An Arginine on a Helix: A Nanobody Against an NTF2-Family Protein

A single arginine gives this site its character. It stands on a helix among mostly greasy neighbors, so a binder has to satisfy a positive charge and cover a hydrophobic surface at the same time. The helix belongs to a nuclear transport factor 2 family protein from Cohaesibacter, and the binder is a nanobody. Every structure and every outcome described here was computed by a prediction model; no assay has tested any of them.

Target sequence: MTNTVPIAVLRYFAARSPQAVVNCFSDDGTAMDEGNMYHGKAEILQWREAASKIQFEEEILSSRQDGSQTIVSCRLTGDFKGSPVNLDFCFELDGDQVSRLEIA

Starting nanobody sequence: QVQLVETGGGLVQAGGSLRLSCAASGNINNINIMGWFRQAPGKQRELVAAILYYGIFIYADSVKGRFTISRDNTKGSVYLQMNSLKPEDTAVYYCAAELEESDDGYYTYWGRGTQVTVSS

Backbone model:
């Protein structure tokens, strides 16, 4: 199994602002974080603006393909309940854009 | 506009080493991603290693422990040290850079590639 990480996934992790994160998603894209679902760019922006108030660092541990999903395992350390934590970022793509992201 | 030029490819025996270099020129101020991809005949282009904004590194699992990516910020250059090379590493290696341009999108620039051939 070839471990291919599309540049769209790298773009998500390289994004410097809440709006840059939103620009990674398709118009109908969804994100799920902490059991909450965010539909479309407006809700995803709200999610990322709230997240930006918390200081944290990300360390990419590994990546893999699982069917149509790209899964990136990360360690997050910061000022939040449960830190440090290892989370999987599970991406589904529509062309060069993220159509679905689940963080668990 | 960014131009990327790869050097350092060549023929090497299995177990050997090569160091690839990528020189970036042009308007390089806001590079968010810089790294190496490779494509073997009949296969899709795949990530080898990248340096993301804030110094986040990512490596393909197949090269971890053998390849090291590094960057010279003063020269706008990125390097790939490839050790313990295997015939499976044979591919054209492409340097890539992606810049975040305003709210309108991203521009990804690719070099023309350098051939790496690992003989058994």
């Amino acid at each position: 199994m070839t471990n291919t990480v599309p540049i769209a996934v790298l773009r998500y992790f390289a994004a410097r602002s809440p709006q840059a994160v939103v620009n990674c998603f398709s118009d109908d894209g969804t994100a799920m974080d902490e059991g909450n679902m965010y539909h479309g760019k407006a809700e995803i922006l709200q999610w990322r603006e709230a997240a930006s108030k918390i200081q944290f660092e990300e360390e990419i541990l590994s990546s893999r393909q699982d069917g149509s999903q790209t899964i990136v395992s990360c360690r997050l350390t910061g000022d939040f309940k449960g830190s440090p934590v290892n989370l999987d970022f599970c991406f589904e793509l529509d062309g060069d854009q993220v159509s679905r992201l689940e963080i668990a | 506009q960014v131009q990327l030029v790869e050097t350092g490819g060549g023929l090497v025996q299995a177990g050997g080493s090569l160091r690839l270099s990528c020189a970036a020129s042009g308007n390089i101020n806001n590079i968010n991603i810089m790294g190496w991809f490779r494509q073997a005949p009949g296969k899709q282009r795949e990530l080898v290693a990248a340096i993301l904004y804030y110094g986040i590194f990512i490596y393909a699992d197949s090269v971890k422990g053998r390849f090291t990516i590094s960057r010279d910020n003063t020269k706008g250059s990125v390097y790939l040290q490839m050790n313990s090379l295997k015939p499976e590493d044979t591919a054209v290696y492409y340097c890539a850079a992606e810049l975040e341009e305003s709210d309108d999108g991203y521009y990804t620039y690719w070099g023309r590639g350098t051939q790496v051939t690992v003989s058994s």

The arginine is the target's Arg11. In the starting model, the binder's Glu98, in CDR3, formed a salt bridge with it, and Tyr106 lay against it. Binder residues Ile33, Leu47 and Ile58 covered the target's Leu10 and its neighbors, Leu52 sat on Phe13, and Ile56 on Ile60. Asn32 and Tyr53 both met a second target arginine, Arg16. Binder residues are numbered straight along the chain, not by an antibody scheme. Each candidate was compared with the parent sequence, the best design so far, and replaced it only if the prediction improved.

1. The first candidate carried Y53D and I58K in CDR2 and D103S in CDR3. It was expected to be a weaker binder, and the parent sequence stayed. In the parent, Ile58 was buried against the target's Val5, Leu10 and Ile60, Tyr53 lay on Arg16, and Asp103 only grazed Asn23. The model could not place the candidate reliably, so its new contacts cannot be read. A likely contributor is the lysine, whose charge suits a hydrophobic pocket poorly, though the three changes were not separated.

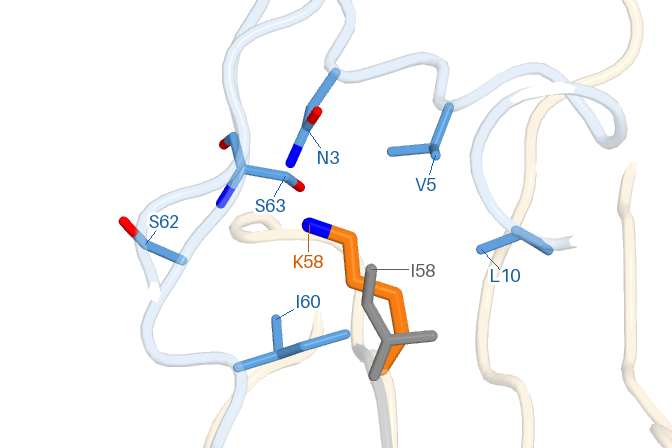
I58K laid onto the earlier design's pose, near the target's Val5, Leu10 and Ile60, with the old side chain gray, the new one orange and the target blue. These views use one predicted model apiece and draw its polar contacts as dashes; the text goes by what most predictions agree on, which may be fewer bonds.

2. The next candidate combined I33V in CDR1 with A50L and F57Y in CDR2. The calculation disfavored it, and it was not carried forward. Ile33 had rested on the target's Leu10 and Ala14, while Ala50 and Phe57 made only marginal contact with Leu10 and Ile60. No dependable placement came back for the variant. Valine is smaller than isoleucine and may have covered the helix less well, but either of the other changes could equally have been at fault.

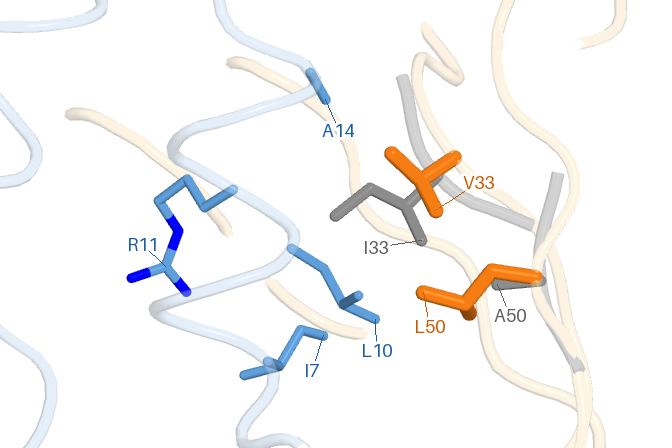
I33V and A50L laid onto the earlier design's pose, near the target's Leu10, Arg11 and Ala14.

3. Here N32L in CDR1 was paired with I56F in CDR2. By the model, this candidate was less likely to bind, and the parent sequence was kept. Asn32 had hydrogen-bonded to the target's Arg16, and Ile56 had sat against Ile60. Leucine cannot make that side-chain hydrogen bond, which may have mattered. The effect of the phenylalanine is unknown, because the predicted pose was too uncertain to interpret.

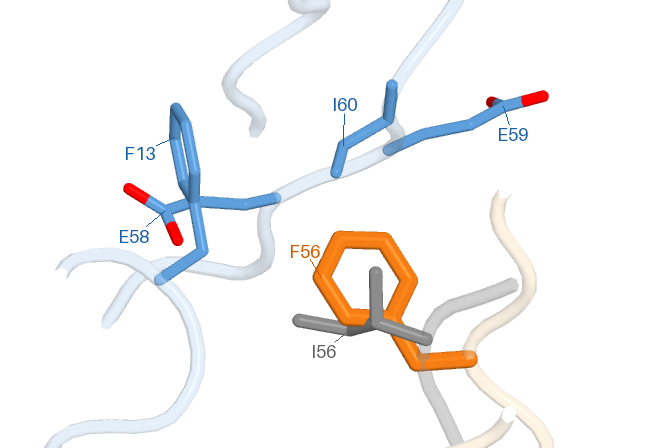
I56F laid onto the earlier design's pose, near the target's Phe13, Glu58 and Ile60.

4. This candidate brought together Y53F in CDR2 and Y106Q in CDR3. The modelled interaction got weaker, so the parent sequence remained in place. Both tyrosines had lain against arginines of the target, Tyr53 on Arg16 and Tyr106 on Arg11. The first change removed only a hydroxyl, whereas the second removed a whole aromatic ring. Losing the ring beside Arg11 is the more drastic change and perhaps the more costly, but the pair was tested only together.

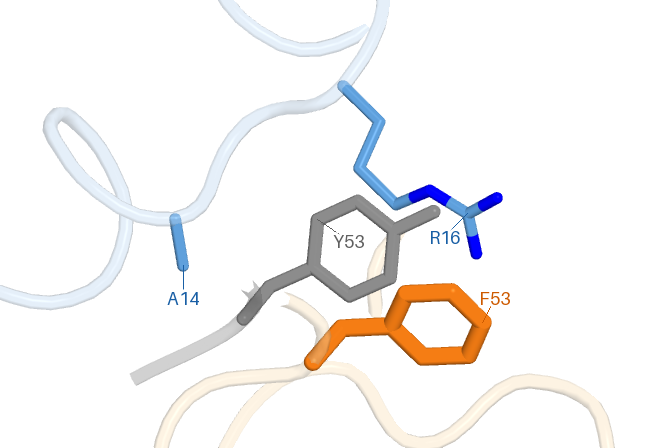
Y53F near the target's Ala14 and Arg16.

5. Three changes were made at once: I31G in CDR1, I56P in CDR2 and E100D in CDR3. They were predicted to weaken binding, and none was retained. Ile56 had the only substantial contact of the three, against the target's Ile60; Ile31 and Glu100 merely skimmed the surface around Arg16. Proline offers less hydrophobic surface than isoleucine and stiffens the backbone, which could have disturbed CDR2. With no trustworthy pose, that remains a guess.

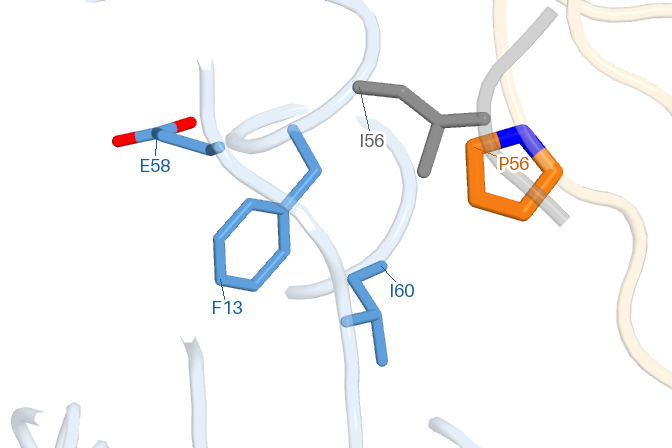
I56P near the target's Phe13, Glu58 and Ile60.

6. The changes in this candidate were Y54N in CDR2 and Y106F in CDR3. The calculation favored it, and it became the new parent sequence. Tyr54 had made no lasting contact, whereas Asn54 hydrogen-bonded to the backbone of the target's Phe13. Phe106 stayed on Arg11 and also reached Asn23 and Cys24, and the unchanged Glu98 now lay against Arg11 as well as pairing with its charge. A ring without a polar hydroxyl may suit this spot better, but the gain belongs to both changes together.

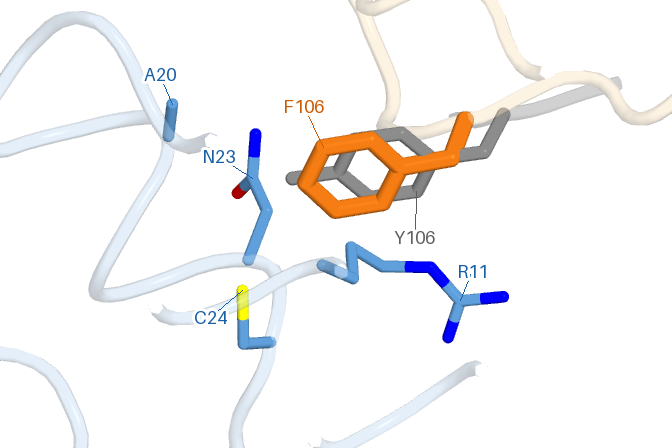
Y106F near the target's Arg11, Asn23 and Cys24.

7. Next came L52F in CDR2 with F106Y in CDR3, the latter restoring the original tyrosine. This candidate was expected to be a weaker binder, and the parent sequence held. Leu52 had been covering the target's Phe13 and Ala14, and Phe106 had spanned Arg11, Asn23 and Cys24. Phenylalanine is bulkier than leucine and may not have fitted the space at position 52. The return of the hydroxyl at 106 may have hurt too, and the unreliable pose does not tell them apart.

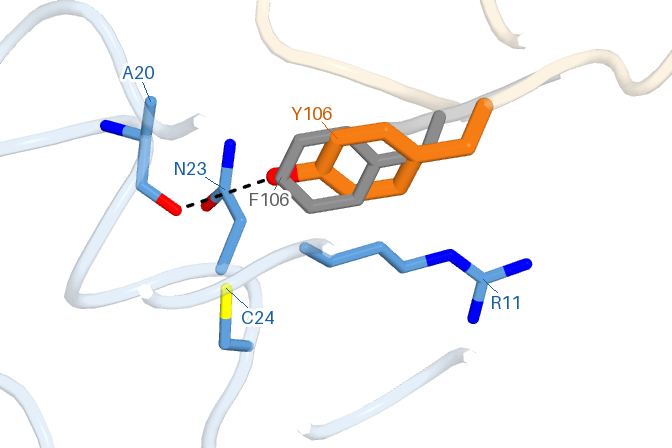
F106Y near the target's Arg11, Asn23 and Cys24.

8. N29H in CDR1 and L52Q in CDR2 made up this candidate. The model predicted a large loss of binding, and the changes were dropped. Asn29 had barely reached the target's Arg16, but Leu52 was set firmly against Phe13 and Ala14. Glutamine is polar, and burying it against those hydrophobic side chains would probably be unfavorable. The candidate could not be positioned with confidence, so this reading rests on the parent's contacts alone.

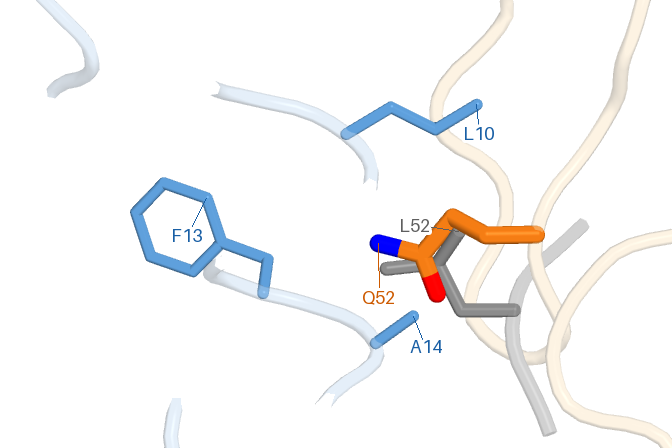
L52Q near the target's Leu10, Phe13 and Ala14.

9. I56K in CDR2 was combined with E98D in CDR3. The modelled interaction got much stronger, and both changes entered the parent sequence. Ile56 had touched only the target's Ile60; Lys56 kept that contact and added a salt bridge with Glu58. Asp98 preserved the salt bridge with Arg11. Elsewhere, Glu100 gained a hydrogen bond to Asn23 and Thr108 one to Arg11, while Tyr53 let go of Arg16. The new pairing of opposite charges at Glu58 is the most obvious candidate for the improvement, although E98D was never tested apart from it.

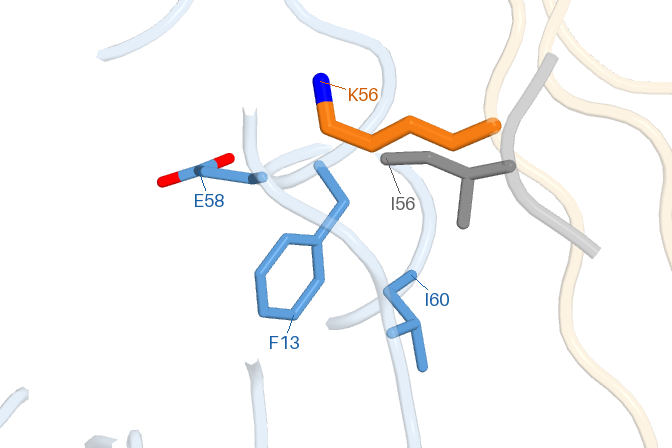
I56K near the target's Phe13, Glu58 and Ile60.

10. This candidate held two CDR2 changes, L52V and F57W. It was strongly disfavored by the calculation, and the parent sequence was unchanged. Val52 still met the target's Ala14 but no longer Phe13, as might be expected of a shorter side chain. Trp57 found no stable partner, where Phe57 had at least brushed Ile60. Asn54 also lost its hydrogen bond to the backbone of Phe13. Tyr53 returned to Arg16, which evidently did not make up for the rest.

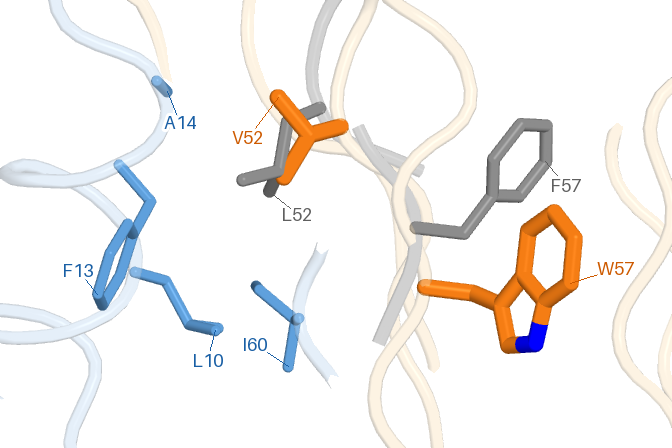
L52V and F57W near the target's Leu10, Phe13, Ala14 and Ile60.

11. N29F and N32L in CDR1 were joined by D103P in CDR3. By the model, the candidate was less likely to bind, and it was set aside. Leu32 rested on the target's Arg16 where Asn32 had hydrogen-bonded to it, so a polar contact gave way to a merely physical one. Neither Phe29 nor Pro103 settled against the target. Tyr53 gained contacts with Ala14 and Arg16, while Asn54 moved off Ala14. The lost hydrogen bond is a plausible cause, but not a proven one.

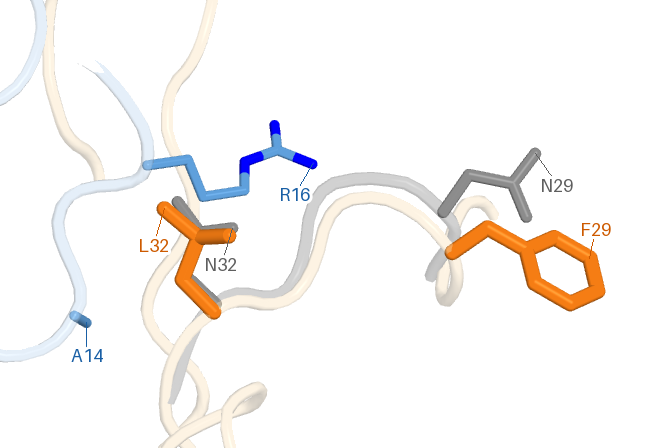
N32L and N29F near the target's Ala14 and Arg16.

12. The candidate that followed had N32D in CDR1, L52G in CDR2 and Y107M in CDR3. A large drop in binding was predicted, and the parent sequence stood. The whole binder shifted on the site. Asp32 lost the hydrogen bond to the target's Arg16, and Gly52, with no side chain to offer, hardly met Ala14 and missed Phe13. Met107 reached Ile7, and Glu100 formed a salt bridge with Arg16, yet neither rescued the prediction. Lost hydrophobic cover at position 52 probably contributed.

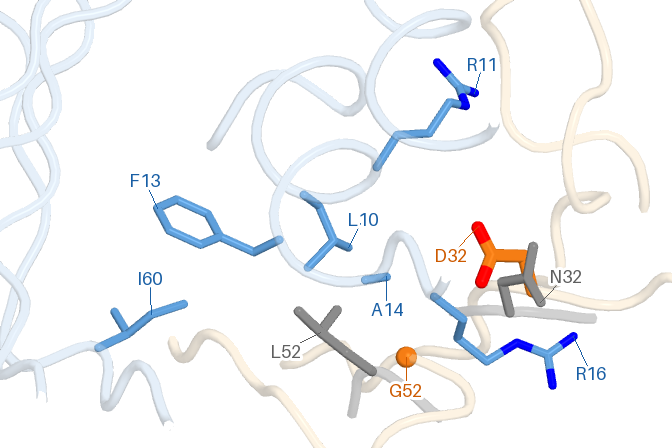
L52G and N32D near the target's Phe13, Ala14 and Arg16.

13. Two CDR3 changes, E100Q and T108Y, were tried together. The candidate was expected to be a much weaker binder and was not adopted. Glu100 had hydrogen-bonded to the target's Asn23, and Gln100 made no lasting contact. Tyr108 stayed on Ile7 but gave up the hydrogen bond that Thr108 had made to Arg11. Phe106 also withdrew from Asn23 and Cys24, perhaps because the larger tyrosine crowded the loop.

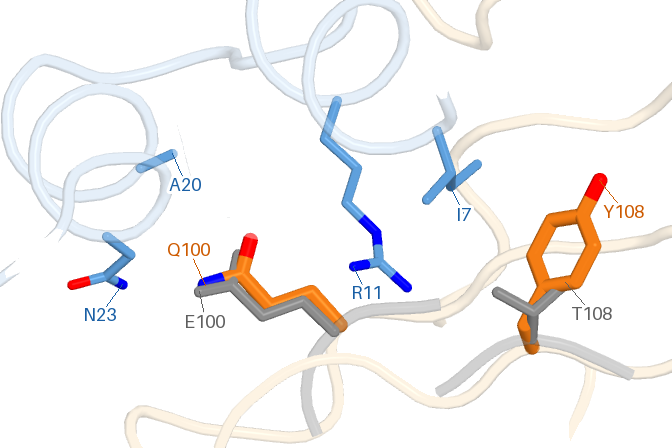
T108Y and E100Q near the target's Ile7, Arg11 and Asn23.

14. L52A in CDR2 was matched with T108V in CDR3. The model strongly disfavored the pair, leaving the parent sequence as it was. Ala52 kept the target's Ala14 but lost Phe13. Val108, which has no polar group in its side chain, only skimmed Arg11 and left Ile7. The pose moved, and the hydrogen bond from Leu47's backbone to Thr4 disappeared. Both changes removed something useful, so the loss cannot be assigned to one.

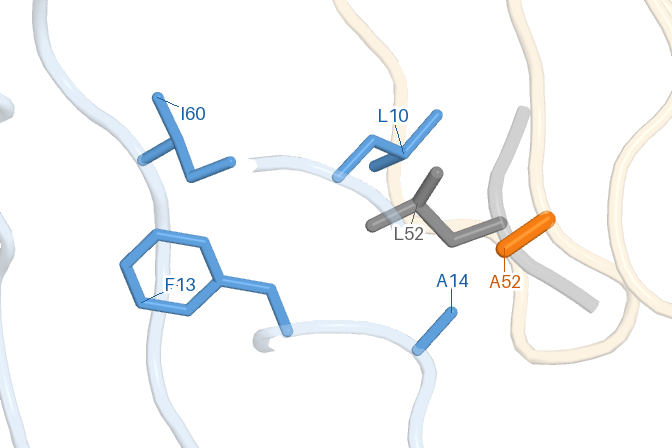
L52A near the target's Leu10, Phe13 and Ala14.

15. This candidate contained I28L in CDR1 with D104G and Y107R in CDR3. It was predicted to strengthen binding, and it became the parent sequence. The contacts offer little explanation. Leu28, like Ile28, had no lasting contact with the target; Gly104 just reached Asn23; and Arg107 touched Arg11 as lightly as Tyr107 had. The benefit may lie outside the listed contacts, and no single change can claim it.

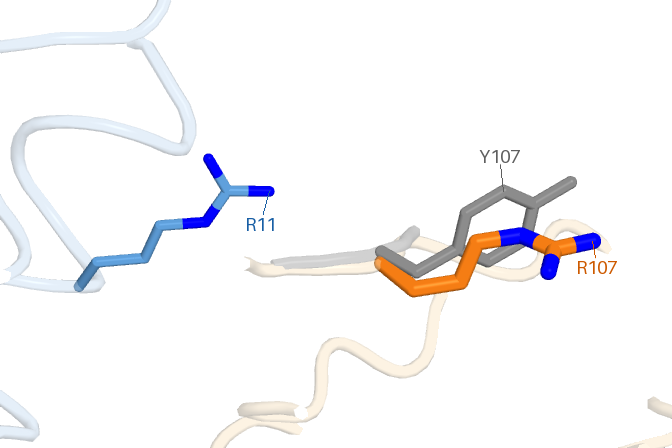
Y107R near the target's Arg11.

16. N32L in CDR1 and D103P in CDR3 returned, this time without a change at position 29. The prediction was essentially level with the parent sequence, which was retained. In this parent, Asn32 no longer bonded to the target's Arg16 and only grazed Ala14, and Leu32 did the same. With no hydrogen bond left to lose, the swap may have cost little. Pro103 lightly touched Asn23, Asn54 gained Arg16, and Ile33 lost Ala14.

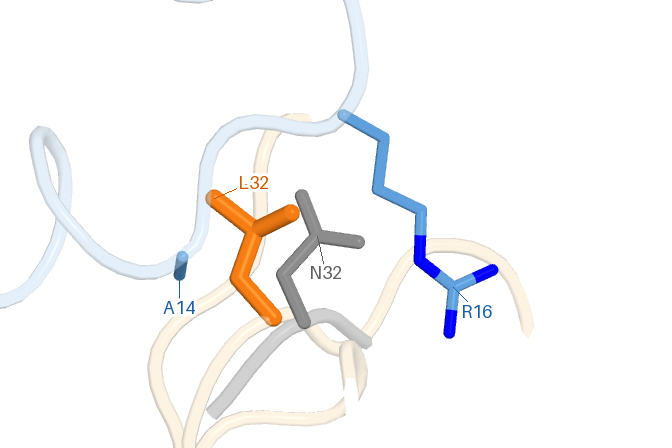
N32L near the target's Ala14 and Arg16.

17. The changes here were Y53S in CDR2 with E101L and T108E in CDR3. Binding was predicted to be about the same, so the parent sequence was not replaced. Glu108 stayed on the target's Ile7 and exchanged Thr108's hydrogen bond to Arg11 for a salt bridge, a reasonable match of charges. Ser53, like Tyr53, made only slight contact with Arg16, and Leu101 touched nothing firmly. Losses elsewhere, including Glu100's hydrogen bond to Asn23, may have offset any gain.

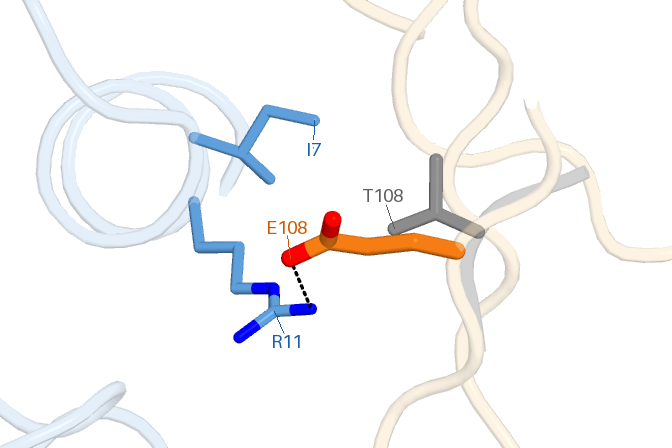
T108E near the target's Ile7 and Arg11.

The best design overall was therefore the parent sequence set by I28L, D104G and Y107R, built on the earlier Y54N, Y106F, I56K and E98D. It is predicted to bind far more strongly than the starting nanobody, with a confidently modelled interface.

Final nanobody sequence: QVQLVETGGGLVQAGGSLRLSCAASGNLNNINIMGWFRQAPGKQRELVAAILYNGKFIYADSVKGRFTISRDNTKGSVYLQMNSLKPEDTAVYYCAADLEESDGGFRTYWGRGTQVTVSS

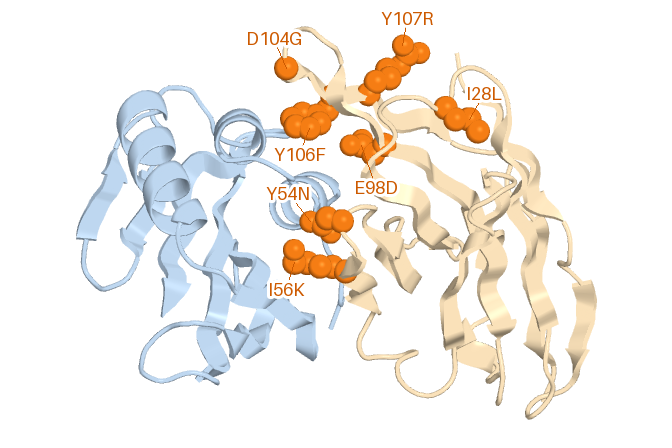
The whole final complex, with the target pale blue, the binder pale orange and the side chains that differ from the start shown as orange spheres.

What does this target want from a binder? The predictions favor an acid at binder position 98 to pair with the target's Arg11; both glutamate and aspartate made that salt bridge. Beside it, position 106 appears to want a phenylalanine, since candidates with tyrosine or glutamine there fared worse, though always alongside another change. Position 108 seems to need a side chain that can make a polar contact with Arg11 while resting on Ile7: threonine and glutamate managed both, and tyrosine and valine did not.

In CDR2, leucine at position 52 has the strongest support. Phenylalanine, glutamine, valine, glycine and alanine were all disfavored there, each in company, and the three smaller ones lost contact with the target's Phe13. Lysine at 56 pairs with Glu58, and asparagine at 54 can hydrogen-bond to the backbone of Phe13. Hydrophobic residues at 33, 47 and 58 cover Leu10 and its surroundings; lysine at 58 is best avoided, and trimming 33 to valine looks risky.

Positions 32 and 53 are less settled. Leucine at 32 and serine at 53 were tolerated in the later parent, although other candidates changed at these positions did worse. Overall, the predictions favor matching the target's Arg11 and Glu58 with opposite charges, keeping well-fitted hydrophobic side chains between them, and not placing polar or undersized residues against Phe13.